The target was a Sel1 repeat family protein from Frankia canadensis.

Target sequence: MGDTDAMANLGLLLSTQWDPPDLAGARHWYERAADDGGHTGAMTNLGNLLADRWDPPDLPGARHWYERAAAVGDTDAMANLGLLLSTQWDPPDLAGARHWYERAAAVGDTDATANLGDRPRTT

Starting minibinder: NNLSSEEKRRAKIRALIKQIFSSGKALEQILESQIEKAEGEDREELEEMKESLEEIFERFSEAEDEEDLEELKEIHEDLKELIEKLADFMDAV

This is the structural model for those sequences.
Amino acid sequence: MGDTDAMANLGLLLSTQWDPPDLAGARHWYERAADDGGHTGAMTNLGNLLADRWDPPDLPGARHWYERAAAVGDTDAMANLGLLLSTQWDPPDLAGARHWYERAAAVGDTDATANLGDRPRTT
Amino acid sequence: NNLSSEEKRRAKIRALIKQIFSSGKALEQILESQIEKAEGEDREELEEMKESLEEIFERFSEAEDEEDLEELKEIHEDLKELIEKLADFMDAV
């Protein structure tokens, strides 16, 4: 694999360490890191960029990238996907959100359980 | 609640200092990682970029001490150009 960590770090530099940020450039480098090397952190960051910083937001794109990161076990992406489906999706997909929060809890058992709001569980 | 012109100037200086330092350190880490993996002409080109960054840091230290807003703006633009040069290099590879 190429230096996908460098690509992801360049994306992060462009999106968070410039004023004004270069969001188009950040997207390019995150996509390179994700596509060229399966860089999971870049996928999650790309989801965040498309959902929360892109104008207009690209919620289907954000969902796509979160799903790819979640498929390889990224619990931040699982949690962010749950948040996207419950708070940004129209209409909200609360069952889908609960599914992803429960998946995050099953993988990383301390932080994700705080996000299971309306479903009683015993463990 | 409204800042004076001098307070706005000082705020701009502090923001530029923080931005140049953080983006410069991030660029340095990326360059060091790339140099470690590179050979031949690619490595030489990356080493030249690192030398340019070191010169930017020297100018930055002096501009910071003197609170020279115009030089800080020029340093920031030169840093942007160096980041773009690295991006072009990485796209070609």

Nothing here was measured: all structures and effects on binding are a model's predictions.

The first mutant made the replacements A26->H and M90->L in the starting binder, and its predicted affinity was lower. On helix 1, histidine reached target L12 as well as L13, but on helix 3, leucine kept only target A6 and W29, giving up M7 and L10. Binder Q19 also lost its hydrogen bond to the backbone of target Q17. The starting binder remained the template, the best design so far.

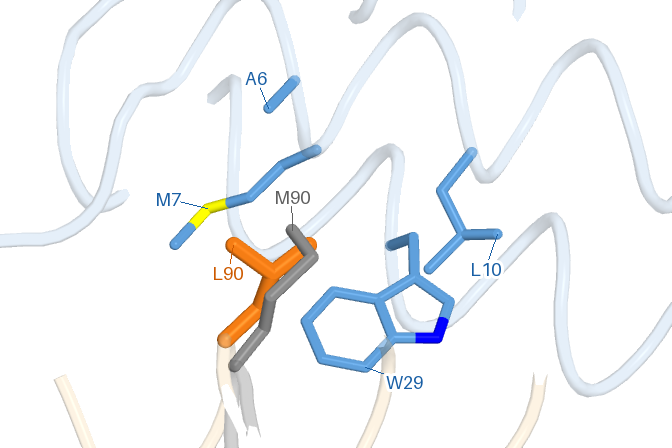
M90->L beside target A6, M7, L10 and W29, with the old side chain gray, the new one orange and target residues blue. The close-ups each come from a single predicted structure, whose polar contacts are dashed; the text goes by what most predictions agree on, which may be fewer bonds.

With Q19->Y, L27->G and L79->M, predicted affinity fell sharply. Tyrosine kept the backbone bond to target Q17 but left W18 and D19, methionine lost leucine's contact with target W18, and the binder shifted. Glycine made no lasting contact and may have weakened helix 1.

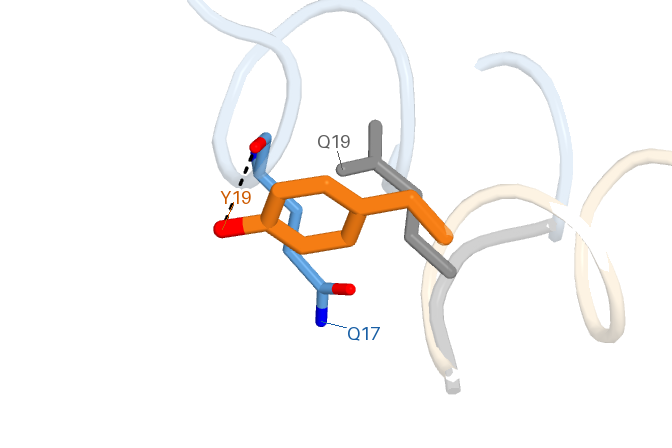
Q19->Y near target Q17, with the old binder overlaid on the new pose.

The mutant carrying S22->M and I83->L underperformed the template in silico. Methionine only grazed target Q17, as serine had, while leucine added target L10 to isoleucine's contacts with L13 and W18. Binder Q19, however, lost its bond to target Q17 and its contact with W18, which may have outweighed that gain.

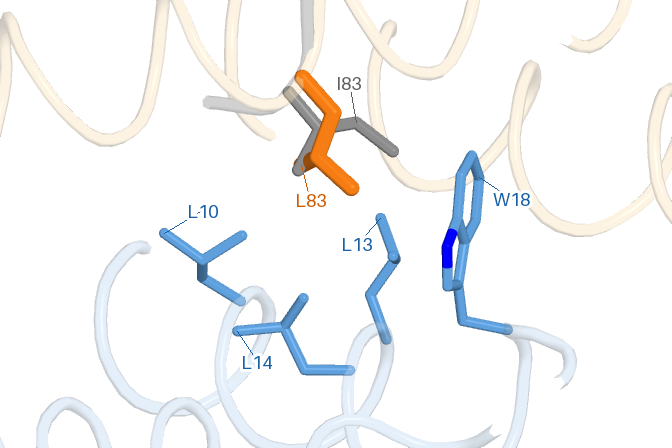
I83->L among target L10, L13, L14 and W18.

Combining Q19->E, A26->E and M90->F gave a much lower predicted affinity. The binder could not be placed reliably, so contacts offered no explanation. Plausible costs were negative charges near the target's acidic D19 and nonpolar L13, and a rigid ring where flexible methionine had fitted.

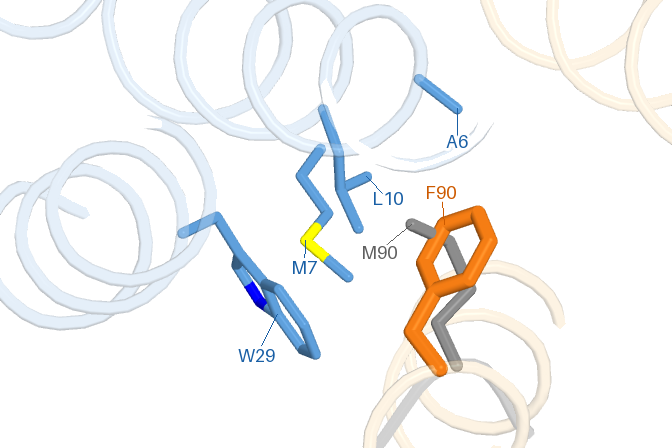
M90->F with target A6, M7, L10 and W29.

S22->H, I30->T and D91->N together underperformed badly in silico, leaving the binding mode uncertain. In the template, I30 lay against target N9 and L10, and D91 formed a salt bridge with target R32. Losing nonpolar surface at one site and charge at the other could each have hurt.

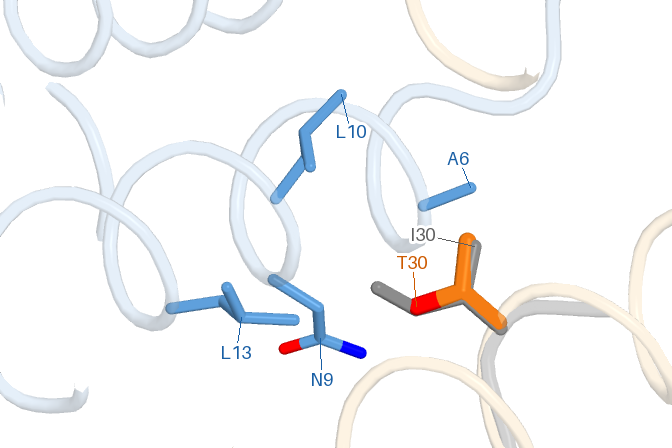
I30->T, overlaid on the template's pose, near target A6, N9, L10 and L13.

For S22->D, S23->K and S33->N, predicted affinity was lower. Lysine lay along target Q17 and W18 and bonded to the Q17 backbone, but binder Q19 lost its own bond there, suggesting an exchange more than a gain. Asparagine dropped serine's hydrogen bond to target D3, and aspartate added no firm contact.

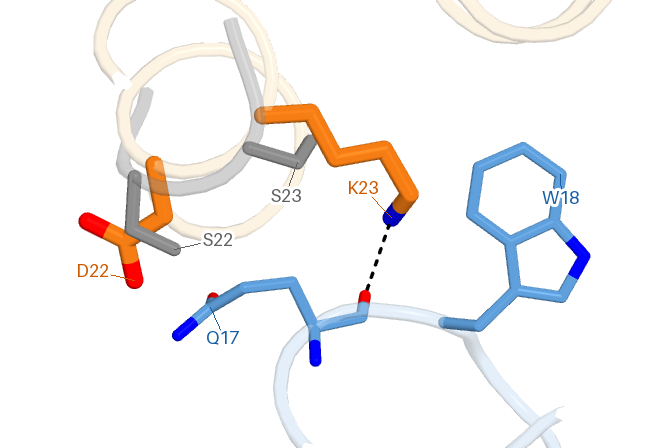
S23->K and S22->D beside target Q17 and W18.

A mutant with A15->S, S23->N and H76->K fell far below the template in predicted affinity. Lysine traded histidine's contact with target W18 for a salt bridge to target D19, and binder Q19 and L79 also lost that tryptophan. Neither of the other replacements engaged firmly. The new charge pair apparently could not compensate for the lost packing.

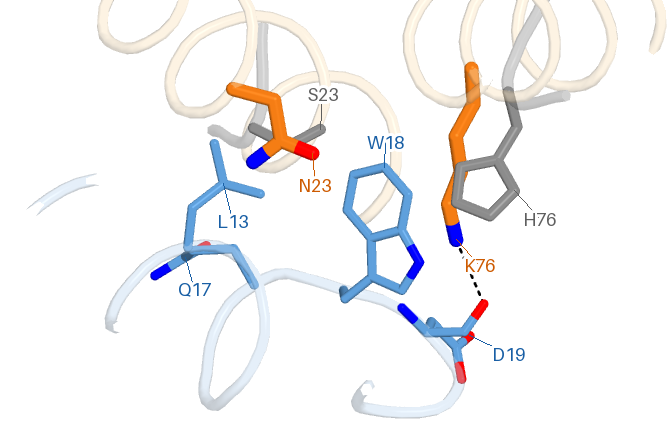
S23->N and H76->K with target L13, Q17, W18 and D19.

The replacements L27->M, H76->W and L79->Y underperformed in silico. Both new rings met target W18, as their predecessors had, and methionine stayed at the fringe of target L13. The added bulk thus found no new partner, while binder Q19 lost touch with target W18, perhaps through crowding.

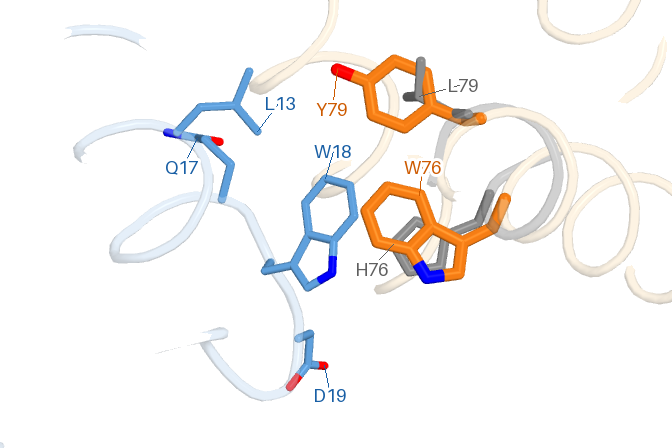
H76->W and L79->Y near target L13, Q17, W18 and D19.

I30->Y, A87->T and D91->S lowered predicted affinity. The binder shifted, with tyrosine leaving target N9 and spanning A6, M7, L10 and W29. Threonine gained a hydrogen bond to target W29, while serine kept the one to H28 but lost the R32 salt bridge. Several contacts appeared elsewhere, yet binder Q19 lost its backbone partner and A26 left target L13.

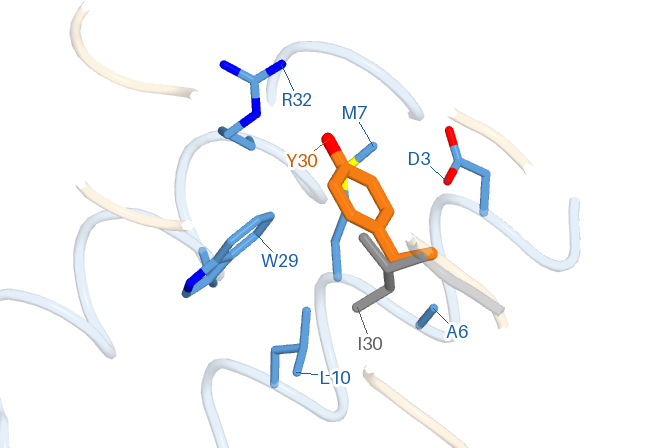
I30->Y near target A6, M7, L10 and W29, with the old binder overlaid on the new pose.

The mutant combining Q19->N, A26->H and D91->E outperformed the template in silico and took its place. Asparagine preserved the bond to the target Q17 backbone, and glutamate kept aspartate's interactions with target H28, W29 and R32. Histidine covered target L12, L13 and Q17, where alanine had reached only L13. Binder S23 also settled against target Q17, and binder H76 bonded to the target D19 backbone. Broader packing with the polar anchors intact probably helped, though no replacement was isolated.

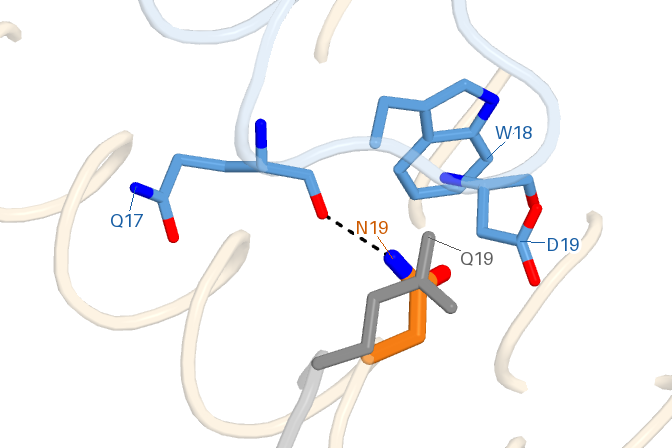
Q19->N beside target Q17, W18 and D19.

On this template, S23->Q and L27->Q made predicted affinity much lower, and no dependable complex emerged. Binder S23 had sat against target Q17 and W18, where a longer side chain may disturb its neighbors. Binder L27 scarcely met the target but may have supported the fold.

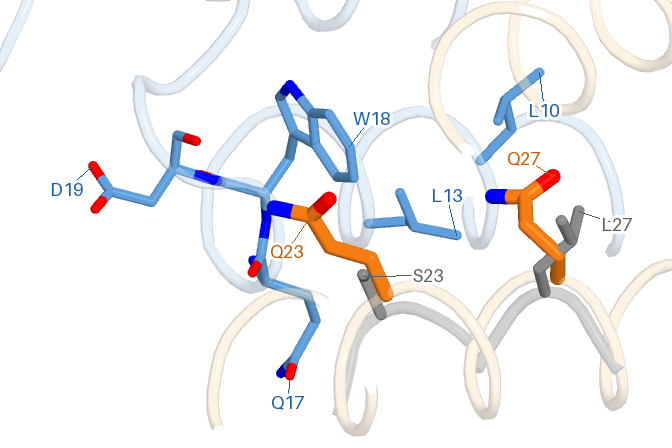
S23->Q and L27->Q, overlaid on the template's pose, near target L13, Q17 and W18.

Pairing K80->R with E91->L produced a mutant that underperformed heavily in silico. Arginine stayed on target W18 and added a salt bridge to target D22. Leucine touched target W29 and R32 but could supply neither glutamate's hydrogen bond to H28 nor its salt bridge, making it the likelier source of the loss.

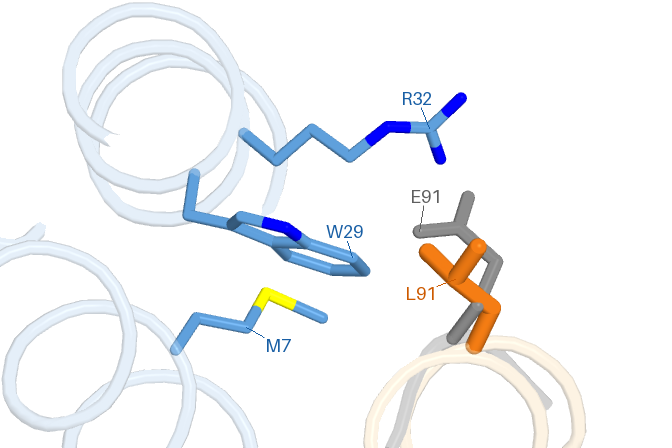
E91->L near target M7, W29 and R32, with the old binder overlaid on the new pose.

After A15->S and Q34->L, predicted affinity was higher, and both entered the template. Leucine rested on target D3 and A6, where glutamine had by then reached only A6. Serine merely brushed target D19, and binder N19 lost contact with target W18. Better nonpolar cover of target A6 was a plausible, unisolated cause.

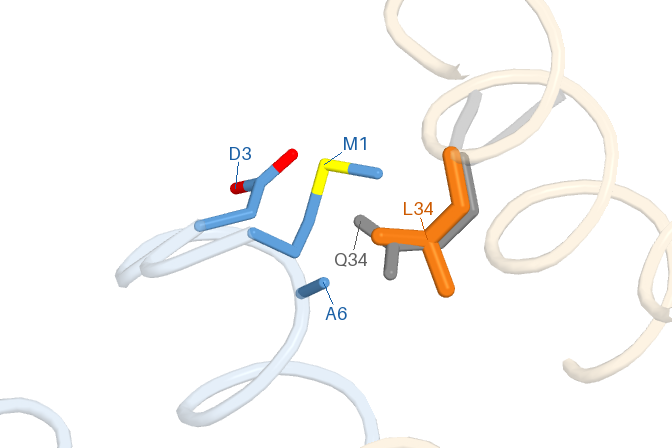
Q34->L with target M1, D3 and A6.

I30->P and I83->L sent predicted affinity far lower, with no trustworthy placement of the binder. Binder I30 had contacted target N9 and L10, and binder I83 target W18. Proline cannot donate a helical backbone hydrogen bond and probably distorted helix 1.

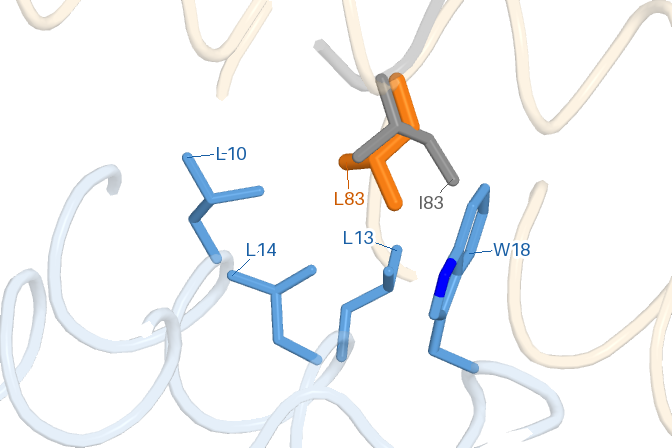
I83->L near target L10, L13, L14 and W18.

The H76->M and K80->L mutant greatly underperformed in silico, and its position on the target was unresolved. Both original residues had lain against target W18, and methionine could not reproduce histidine's bond to the target D19 backbone. Hydrophobicity alone seemed insufficient here.

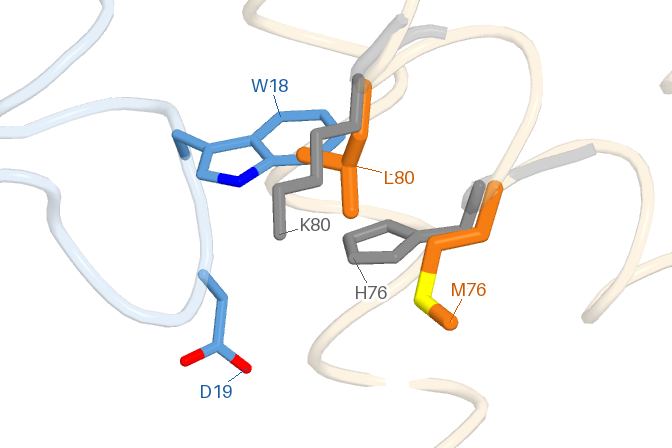
K80->L and H76->M, overlaid on the template's pose, beside target W18 and D19.

With L79->E and I83->F, predicted affinity was far lower. No reliable pose was available to explain why. Both original aliphatic side chains had contacted target W18, so burying a charge or forcing in a larger ring may have spoiled that fit.

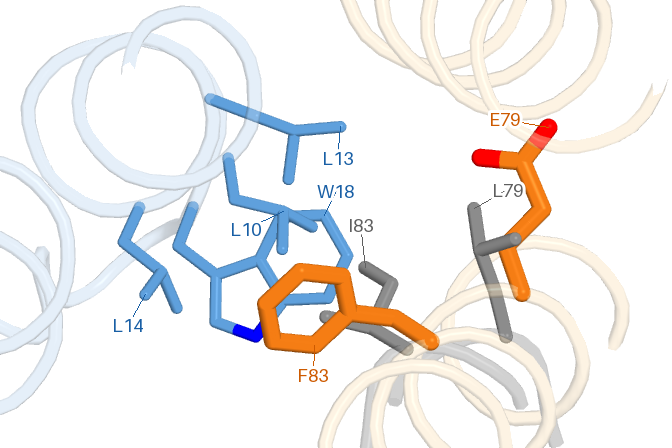
I83->F and L79->E with target L10, L13, L14 and W18.

K37->T together with M90->L outperformed the template in silico, and both were carried forward. Threonine gave up lysine's salt bridge to target D3, but binder V93 now touched D3 and bonded through its backbone to target R32. Leucine retained methionine's contacts with target A6, M7, L10 and W29. It had not done so in the first mutant, suggesting that its fit depended on the surrounding sequence.

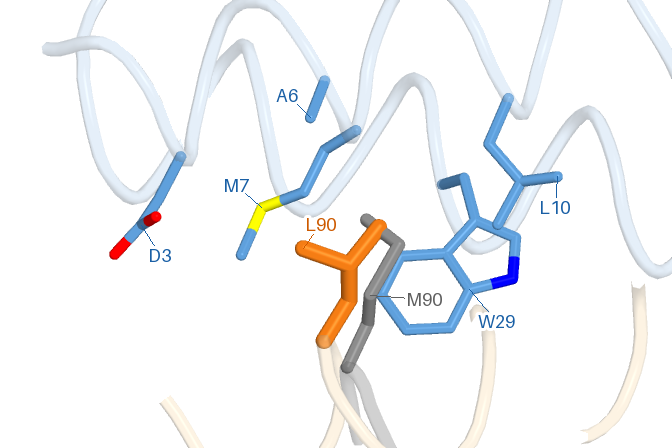
M90->L among target D3, A6, M7, L10 and W29.

E28->K and E62->V left predicted affinity essentially unchanged, and the template was kept. These positions, on helices 1 and 2 respectively, had no persistent contact with the target before or after, consistent with the neutral result.

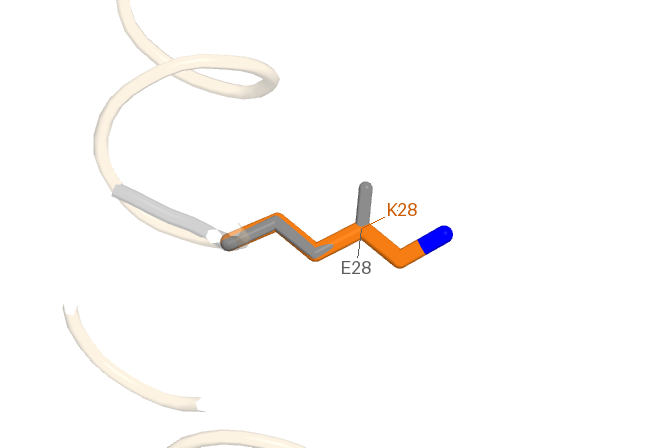
E28->K, with no target residue close enough to draw.

The best design carried A15->S, Q19->N, A26->H, Q34->L, K37->T, M90->L and D91->E. Its predicted affinity was far higher than the starting binder's, and its interface was modelled with confidence.

Final sequence: NNLSSEEKRRAKIRSLIKNIFSSGKHLEQILESLIETAEGEDREELEEMKESLEEIFERFSEAEDEEDLEELKEIHEDLKELIEKLADFLEAV

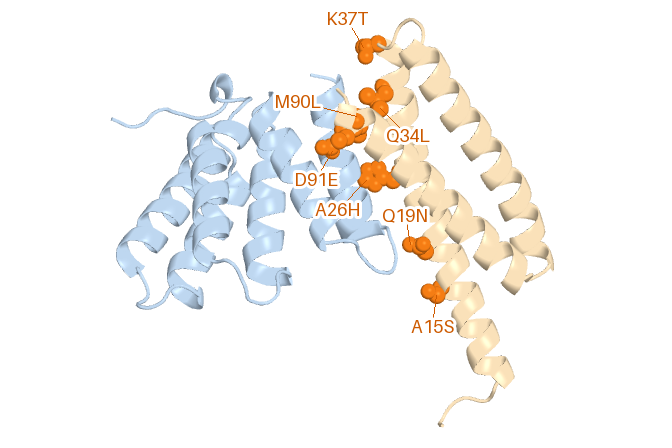
The final complex, with the target pale blue, the binder pale orange and side chains that differ from the start as orange spheres.

Overall, the predictions favored two helices covering the target's nonpolar surface, with a polar anchor at each end. At one end, binder H76, L79, K80 and I83 surrounded target W18, with a small serine at 23 alongside, while binder N19 and H76 bonded to the backbones of target Q17 and D19. Across the middle, the preferred binder had histidine at 26 against target L12 and L13, and aliphatic side chains at 30, 34 and 90 over the patch formed by target A6, M7, L10 and W29. At the other end, it had alanine at 87 on target W29 and an acid at 91 engaging target H28 and R32.

The predictions disfavored mutants that removed that acid, put glycine or proline into helix 1, or brought larger rings or new charges around target W18, although these lessons all came from combined replacements. New salt bridges to target D19 or D22 did not rescue mutants that lost established contacts, and the one to target D3 was dispensable.